# Side-chain swaps in an antibody Fv against a DUF7736 protein

The site on this DUF7736 domain-containing protein from Alphaproteobacteria posed a mixed chemical problem. Its helices and loops presented aromatic and aliphatic side chains alongside acidic groups and exposed backbone, so a binder had to cover greasy surface while giving nearby polar atoms hydrogen-bond partners. All structures and outcomes here were computed, not measured.

Target: MDRLTTEQAAIIGAFTGIACGPFSDIHKLAEQRLGRPIWTHEFAIEGVIVQLREAVREDFLAICATPAPEGDGA

Starting Fv: VH: EVKLEESGGGLVQPGGSMKLSCVASGFTSSSYLMNWVRQSPEKGLEWVAEILRFFQVLVTYYAESVKGRFTISSDKSKRSVYLQMNNLRAEDTGIYFCSLVVDVDWYWGQGTLVTVSS VL: QAVVTQESALTTSPGETVTLTCRSSTGAVREGNGANWVQEKPDHLFTGLIGGTSNRLPGVPARFSGSLIGDKAALTITGAQTDDEAIYFCALYYEDYWVFGGGTKLTVL

This is the structural model for those sequences.
Amino acid sequence: MDRLTTEQAAIIGAFTGIACGPFSDIHKLAEQRLGRPIWTHEFAIEGVIVQLREAVREDFLAICATPAPEGDGA
Amino acid sequence: EVKLEESGGGLVQPGGSMKLSCVASGFTSSSYLMNWVRQSPEKGLEWVAEILRFFQVLVTYYAESVKGRFTISSDKSKRSVYLQMNNLRAEDTGIYFCSLVVDVDWYWGQGTLVTVSS
Amino acid sequence: QAVVTQESALTTSPGETVTLTCRSSTGAVREGNGANWVQEKPDHLFTGLIGGTSNRLPGVPARFSGSLIGDKAALTITGAQTDDEAIYFCALYYEDYWVFGGGTKLTVL
Repeated sequence: MDRLTTEQAAIIGAFTGIACGPFSDIHKLAEQRLGRPIWTHEFAIEGVIVQLREAVREDFLAICATPAPEGDGA
Repeated sequence: EVKLEESGGGLVQPGGSMKLSCVASGFTSSSYLMNWVRQSPEKGLEWVAEILRFFQVLVTYYAESVKGRFTISSDKSKRSVYLQMNNLRAEDTGIYFCSLVVDVDWYWGQGTLVTVSS
Repeated sequence: QAVVTQESALTTSPGETVTLTCRSSTGAVREGNGANWVQEKPDHLFTGLIGGTSNRLPGVPARFSGSLIGDKAALTITGAQTDDEAIYFCALYYEDYWVFGGGTKLTVL
């Protein structure tokens, strides 16, 4: 079984709050996507949490199971 | 209404250990900070340790004066935070307050006295 | 580590406006420092007043306000009351730790 990449784990953590890797990876991702230093207490601030979720939403949605191919051959 | 209740303080000899507890209720946020802050006559208010809960993710930080001796931990099901204090010194004497930060609002408990004396 | 500095004592009278300040050794206080103001009354009773520079906590009287003035965080009490006699601490956040000021003893005569 393939494990999540570090980046995928951080995206899941940032969007859902489910711990798939260390907080430091989520923190680094947040700074990259929000384009500024983010201090630890800001992760408890609702406006910042909303901004972070929006910043990673498309990345999170791209972590999808590949749809089953339409049947085919018959 | 937010409520914080500390317990576990008392008298301990230098080199000893003690565990403080804090129970928090009256809030619904899944992301918040819990801190231990102590007050002494010599140093006033001093931040000691912090645990950030970001939903299911936890991270801890410590003041340099307690790093390696104190451990902050939490019990998610009980909305509790603990401070394990080892190798206690006279300068650790003080009133220890549990505090909760939700968004930008800082709530305080009533404190528990820790006395480190021979 | 940063040092946070407050006036040691201030005296005011009922009905007057008084401003307490909170200075950082690292430079100008900014919104990111999350300036927090807390009131201590006798028997170590701490009550949060202001968080995030200017946000009053629930139940805090409107006469308390927070702001940035120049390079400092400020707590302003507009129309001080005798019951406001207390020690007021500010706290500033720096990346991953909090620093408290030494507190301002406010006397209301």

Residues were numbered sequentially along each chain, not by an antibody scheme. VH and VL mark the binder's residues.

## VH Val57 to Ile

VH Val57, in CDR-H2, rested against target Ala19 and Phe23. As I read the prediction, the swap to Ile was a gain for binding, and this mutant became the current lead. Ile kept both contacts and reached target Gly17 and Ile18, while VH Phe54 also met that glycine. The extra methyl group probably filled spare room.

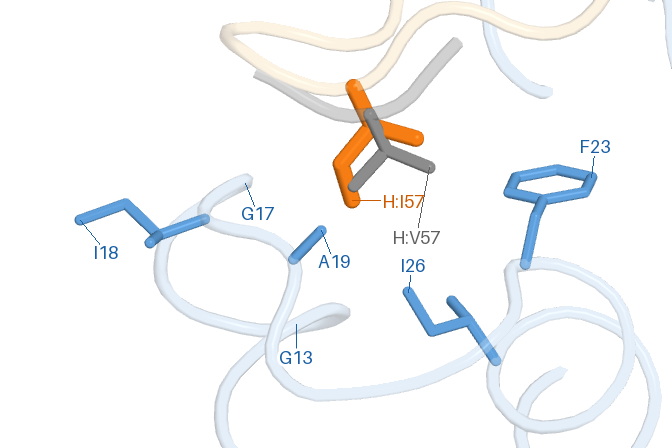
VH Val57 to Ile near target Gly17, Ile18, Ala19 and Phe23, with the old side chain gray, the new one orange and target residues blue. The close-ups each come from a single predicted structure, whose polar contacts are dashed; some don't hold up in repeat predictions, and the text doesn't count them.

## VH Asp103 to Trp and VL Tyr93 to Leu

VH Asp103, in CDR-H3, hydrogen-bonded to the backbone of target Ala44 and Glu46. VL Tyr93, in CDR-L3, covered target Trp39, Thr40 and His41 and bonded to the histidine's backbone. Carrying Trp and Leu, the mutant was predicted to bind far more weakly than the current lead and was dropped. These hydrogen bonds all vanished, and Trp only grazed target His41 and Ile45. Either swap could have been responsible.

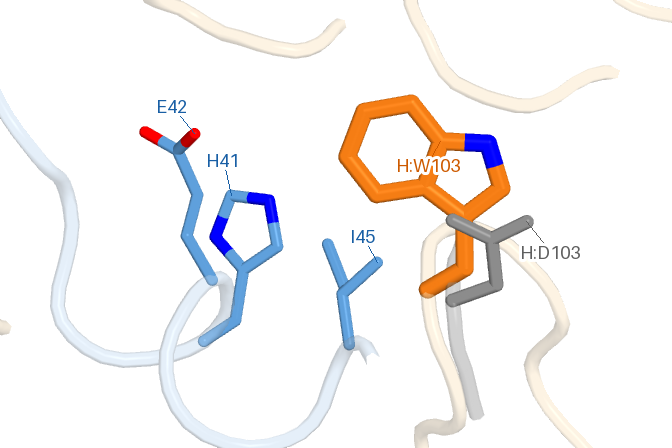
VH Asp103 to Trp near target His41, Glu42 and Ile45, with the old binder overlaid on the new pose.

## VL Glu95 to Asp

VL Glu95, in CDR-L3, held target Thr40 through its own backbone. The computed effect of Asp was neutral, so the current lead stayed. The bonds to Thr40 survived, presumably because they did not depend on side-chain length.

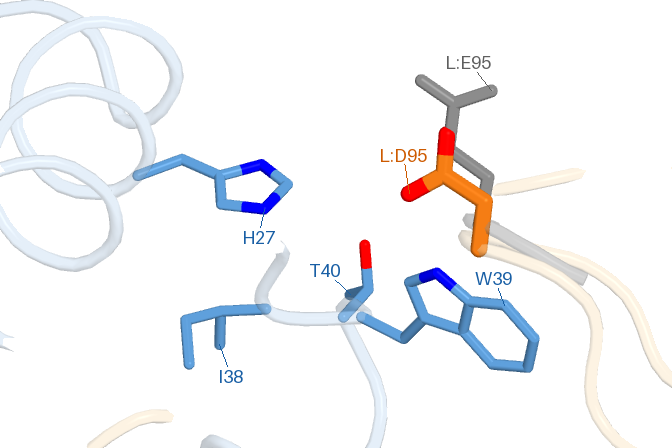
VL Glu95 to Asp beside target His27, Trp39 and Thr40.

## VH Glu50 to Asp

VH Glu50, in CDR-H2, only brushed target Thr40. With Asp in place, the mutant was expected to grip about as tightly as the current lead and was not kept. Asp made no steady contact, and the hydrogen bonds from VH Tyr61 to target Thr40 and VL Tyr93 to target His41 disappeared. The contacts did not explain why this cost so little.

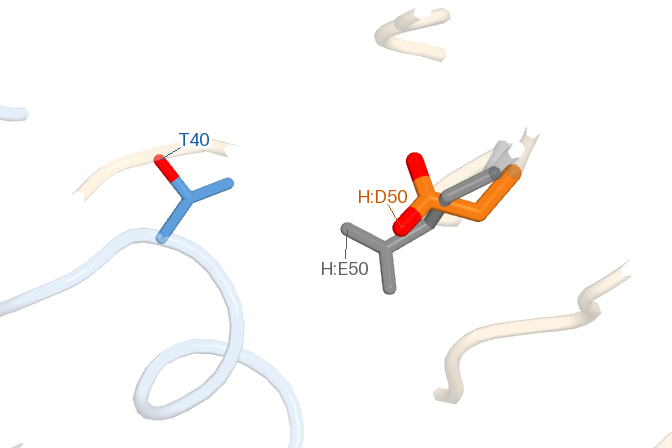
VH Glu50 to Asp shown with target Thr40.

## VL Gly34 to Asn

VL Gly34, in CDR-L1, scarcely reached target His41. When modelled, the Asn mutant performed like the current lead, so Gly stayed. Asn lay against the histidine and hydrogen-bonded to it, perhaps only repaying the cost of stripping water from the amide.

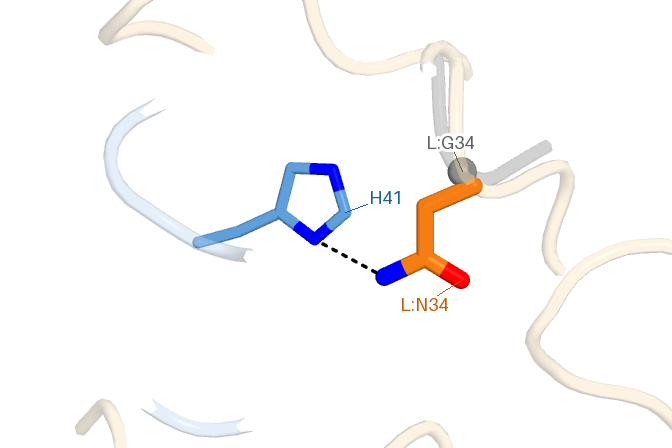
VL Gly34 to Asn beside target His41.

## VH Gln56 to Val

VH Gln56, in CDR-H2, paired backbone to backbone with target Gly17. Under the swap to Val, predicted binding was worse, and the current lead stood. Val kept the bond and added contact with target Ile18, so the contacts did not explain the loss. Its β-branch may have strained the loop.

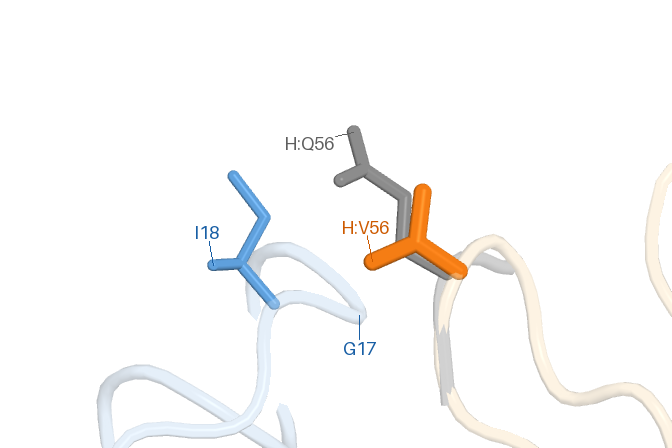
VH Gln56 to Val beside target Gly17 and Ile18.

## VH Asp103 to Gln

VH Asp103 bonded to the backbone of target Ala44 and Glu46 and leaned on the latter. By my reading, Gln was a predicted loss for binding, and Asp stayed. Gln preserved those contacts and even added a hydrogen bond to Glu46. The cause was not evident, though a longer side chain may have cost more to hold still.

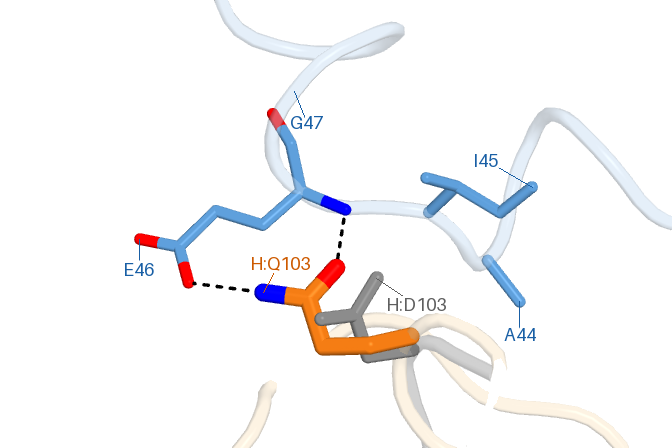
VH Asp103 to Gln near target Ala44, Ile45 and Glu46.

## VL Gly32 to Pro and VL Glu95 to Arg

VL Gly32, in CDR-L1, and VL Glu95 used their backbones to bond to target His41 and Thr40, respectively. Carrying Pro and Arg, the mutant was predicted to be a stronger binder and became the current lead. Both residues kept those bonds and settled against target Trp39, and Arg formed a salt bridge with target Glu31. Covering the indole plausibly helped, but neither swap could be credited alone.

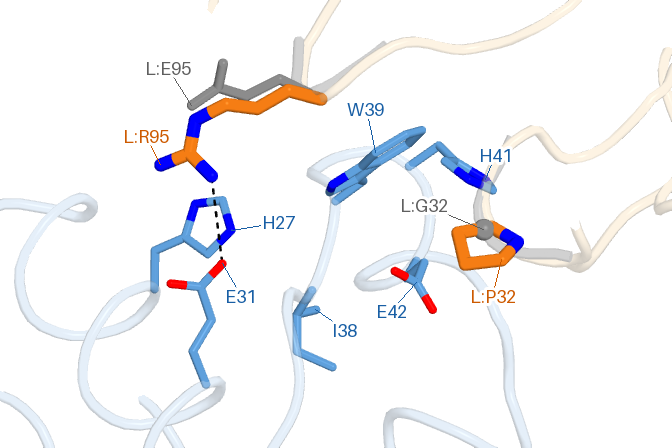
VL Gly32 to Pro and VL Glu95 to Arg near target Glu31, Trp39 and His41.

## VH Ser31 to Ala and VH Asp103 to Ser

VH Ser31, in CDR-H1, bonded to the backbone of target Phe43. VH Asp103 held target Ala44 and Glu46, close to the latter's negative charge. The computed effect of Ala and Ser together was neutral, and neither was kept. Of these hydrogen bonds, only the one to Ala44 remained. Relief of charge repulsion may have offset the losses.

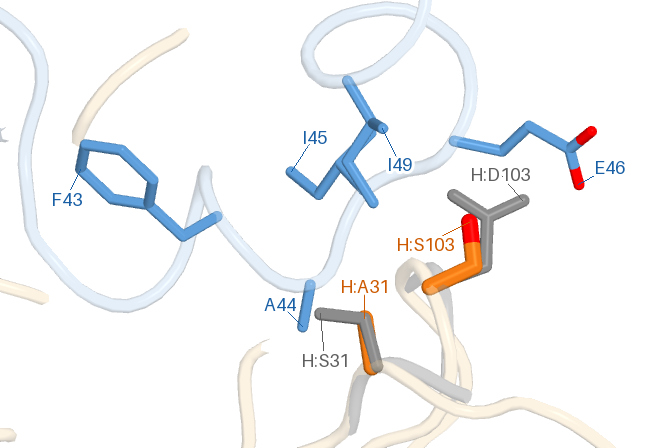
VH Ser31 to Ala and VH Asp103 to Ser near target Phe43, Ala44 and Glu46.

## VH Asp103 to Trp

VH Asp103 still tied CDR-H3 to target Ala44 and Glu46. Once Trp alone was introduced, the expected grip was far looser than the current lead's, and the mutant was discarded. Trp lay on target Ile45 but lost both hydrogen bonds, probably because its bulk displaced the loop. This swap could have accounted for the earlier loss alongside VL Leu93.

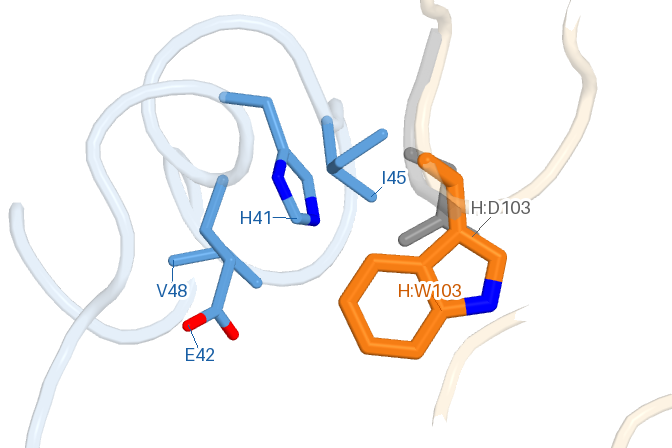
VH Asp103 to Trp near target His41, Ile45 and Val48, with the old binder overlaid on the new pose.

## VH Gln56 to Tyr

VH Gln56 met target Gly17 through its backbone. In the model, the Tyr mutant performed like the current lead and was set aside. Tyr kept the bond and covered target Gly17 and Ile18, while VL Arg95 lost its salt bridge. The position seemed to tolerate bulk.

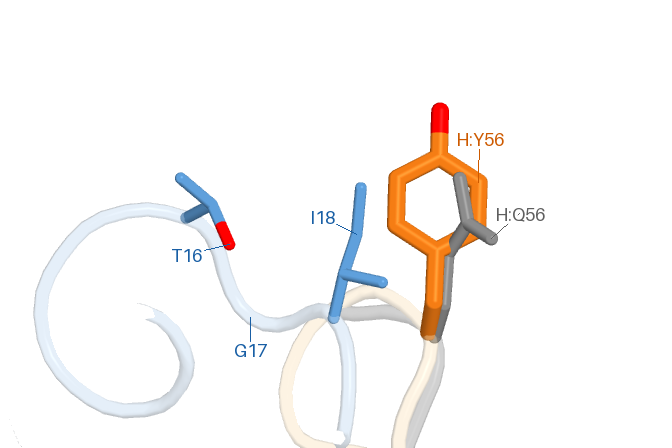
VH Gln56 to Tyr beside target Thr16, Gly17 and Ile18.

## VH Leu33 to Thr and VL Pro32 to Ser

VH Leu33, in CDR-H1, pressed on target His41, while VL Pro32 bonded to that histidine and touched target Trp39. With Thr and Ser, predicted binding was worse, so the current lead stayed. Thr only skimmed target Ala44, and Ser kept just the backbone bond. VL Arg95 also let go of target Glu31 and Trp39. Uncovering the two target rings probably hurt, though each swap's share was unknown.

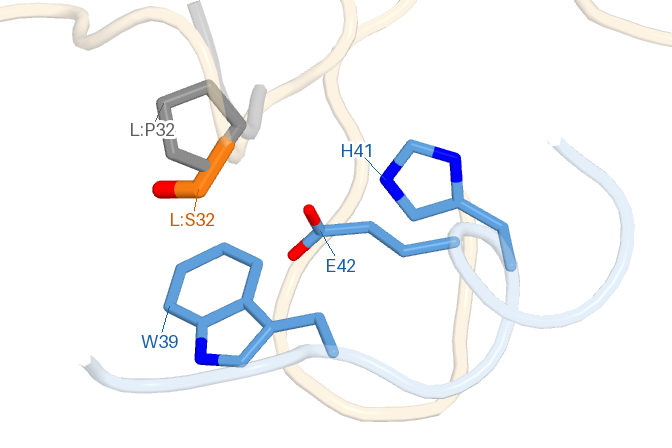
VL Pro32 to Ser near target Trp39, His41 and Glu42.

## VH Val104 to Leu and VL Tyr93 to Arg

VH Val104, in CDR-H3, touched target Ile45, and VL Tyr93 spanned target Trp39 to His41. I read Leu and Arg together as a predicted gain, and the mutant became the current lead. Leu stayed on Ile45, while Arg touched both rings and bonded to target Thr40 instead of the His41 backbone. VL Tyr94 and VL Trp98 joined in against Trp39 and His41, respectively. Closer packing may have helped, but the swaps were not tested separately.

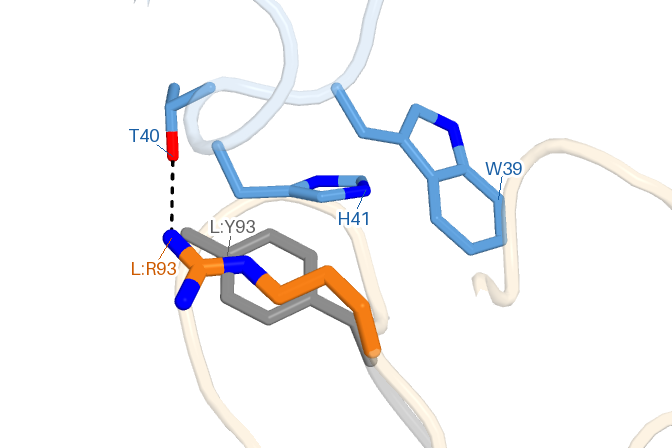
VL Tyr93 to Arg beside target Trp39, Thr40 and His41.

## VH Leu104 to Met and VL Tyr94 to Leu

VH Leu104 sat on target Ile45, and VL Tyr94, in CDR-L3, on target Trp39. Carrying Met and Leu, the mutant was predicted to bind much like the current lead and was not adopted. Met hardly reached Ile45, while VL Leu94 kept the indole contact. New contacts from VL Pro32 to target Glu42 and VL Asp96 to target Thr40 may have compensated.

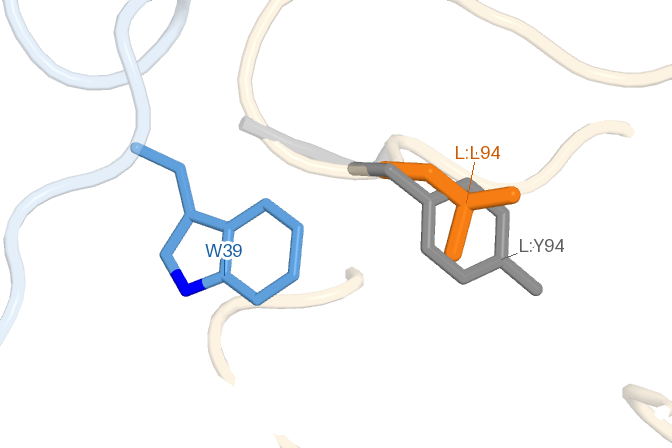
VL Tyr94 to Leu beside target Trp39.

## VH Gln56 to Glu

VH Gln56 now touched target Ile18 as well as bonding to target Gly17. Judged against the current lead, the modelled effect of Glu was neutral, and Gln stayed. Both contacts persisted, suggesting that a similar shape sufficed despite the added charge.

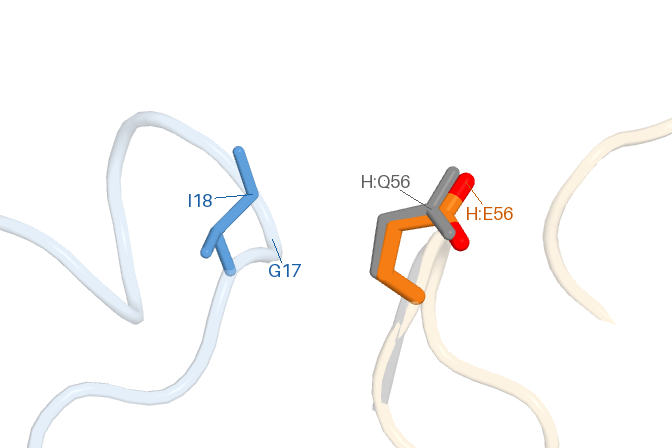
VH Gln56 to Glu beside target Gly17 and Ile18.

## VL Pro32 to Gln

VL Pro32 now rested only on target Trp39. Once Gln replaced it, the mutant was expected to grip more tightly and became the current lead. Gln kept that contact, regained the backbone bond to target His41, and hydrogen-bonded to target Glu42 and the backbone of target Pro37. Its length probably let it lie along the indole while reaching polar partners.

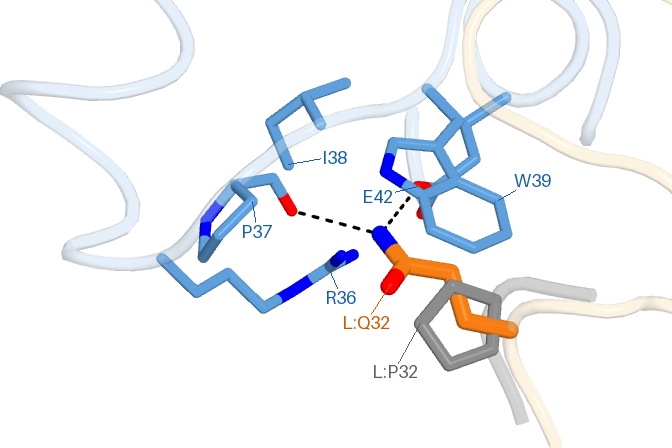
VL Pro32 to Gln near target Pro37, Trp39 and Glu42.

## VL Arg95 to Tyr

VL Arg95 paired with target Glu31, lay on target Trp39 and bonded through its backbone to target Thr40. Assessed computationally, the Tyr mutant performed like the current lead, so Arg stayed. Tyr traded the salt bridge for contact with target His27 and kept the rest, suggesting that the charge pair was replaceable.

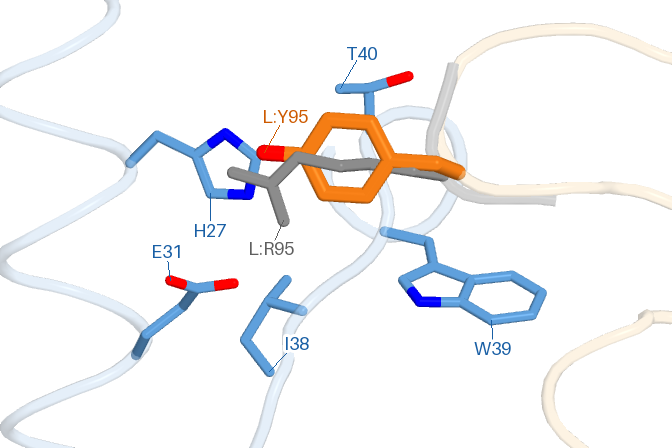
VL Arg95 to Tyr near target His27, Glu31, Trp39 and Thr40.

## VH Phe54 to Leu and VL Asn33 to Leu

VH Phe54, in CDR-H2, nestled against target Gly17 and Phe43, and VL Asn33, in CDR-L1, against target Trp39. With Leu at both positions, predicted binding was far worse, and the current lead stood. VH Leu54 kept Phe43 but exchanged Gly17 for target Ile49, while VL Leu33 stayed on Trp39. Losing aromatic packing may have mattered, but these modest shifts neither explained so large a drop nor singled out a swap.

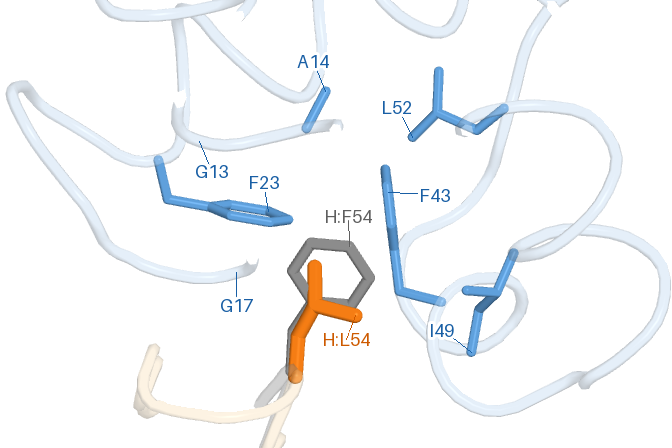
VH Phe54 to Leu near target Gly17, Phe23, Phe43 and Ile49.

## What this target wanted from a binder

The best design carried VH Ile57 and Leu104 with VL Gln32, Arg93 and Arg95. It was predicted to bind far better than the starting Fv, with a confidently modelled interface.

Best design: VH: EVKLEESGGGLVQPGGSMKLSCVASGFTSSSYLMNWVRQSPEKGLEWVAEILRFFQILVTYYAESVKGRFTISSDKSKRSVYLQMNNLRAEDTGIYFCSLVVDLDWYWGQGTLVTVSS VL: QAVVTQESALTTSPGETVTLTCRSSTGAVREQNGANWVQEKPDHLFTGLIGGTSNRLPGVPARFSGSLIGDKAALTITGAQTDDEAIYFCALRYRDYWVFGGGTKLTVL

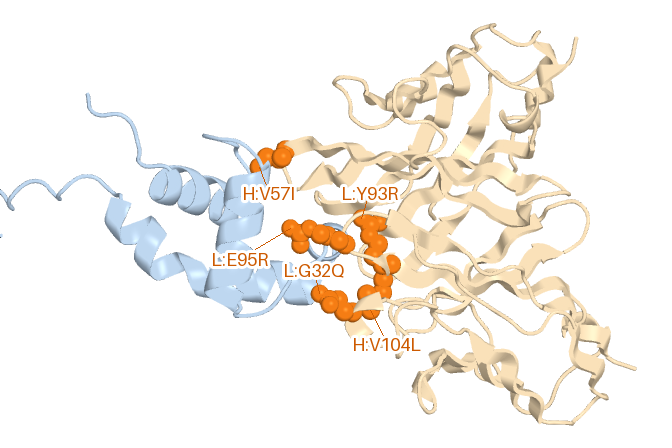
The whole final complex, with the target pale blue, the binder pale orange and side chains that differ from the start as orange spheres.

The predictions favored a hydrophobic CDR-H2 over target Gly17 to Ala19, Phe23, Phe43 and Ile49. VH Leu52, Phe54, Phe55, Ile57 and Val59 supplied that surface, with Ile preferred over Val at 57. VH position 56 bonded through its backbone and accepted Gln, Glu or Tyr.

In CDR-H3, they favored a small polar residue at VH 103 that preserved the backbone bond to target Ala44: Asp, or possibly Ser, which was tested only in a pair. Beside it, aliphatic VH Leu104 covered target Ile45.

Around target Trp39 to Glu42, they favored side chains that combined packing with hydrogen bonding, most clearly Gln at VL 32. VL Arg93, which arrived together with VH Leu104, shared target His41 with VH Leu33. At VL 95, either Arg or Tyr covered Trp39 while the backbone held target Thr40.

The predictions argued against Gln and especially Trp at VH 103, and against Val at VH 56. They also disfavored VH Thr33 paired with VL Ser32 and, strongly, VH Leu54 paired with VL Leu33. An added contact was not enough by itself to improve predicted binding.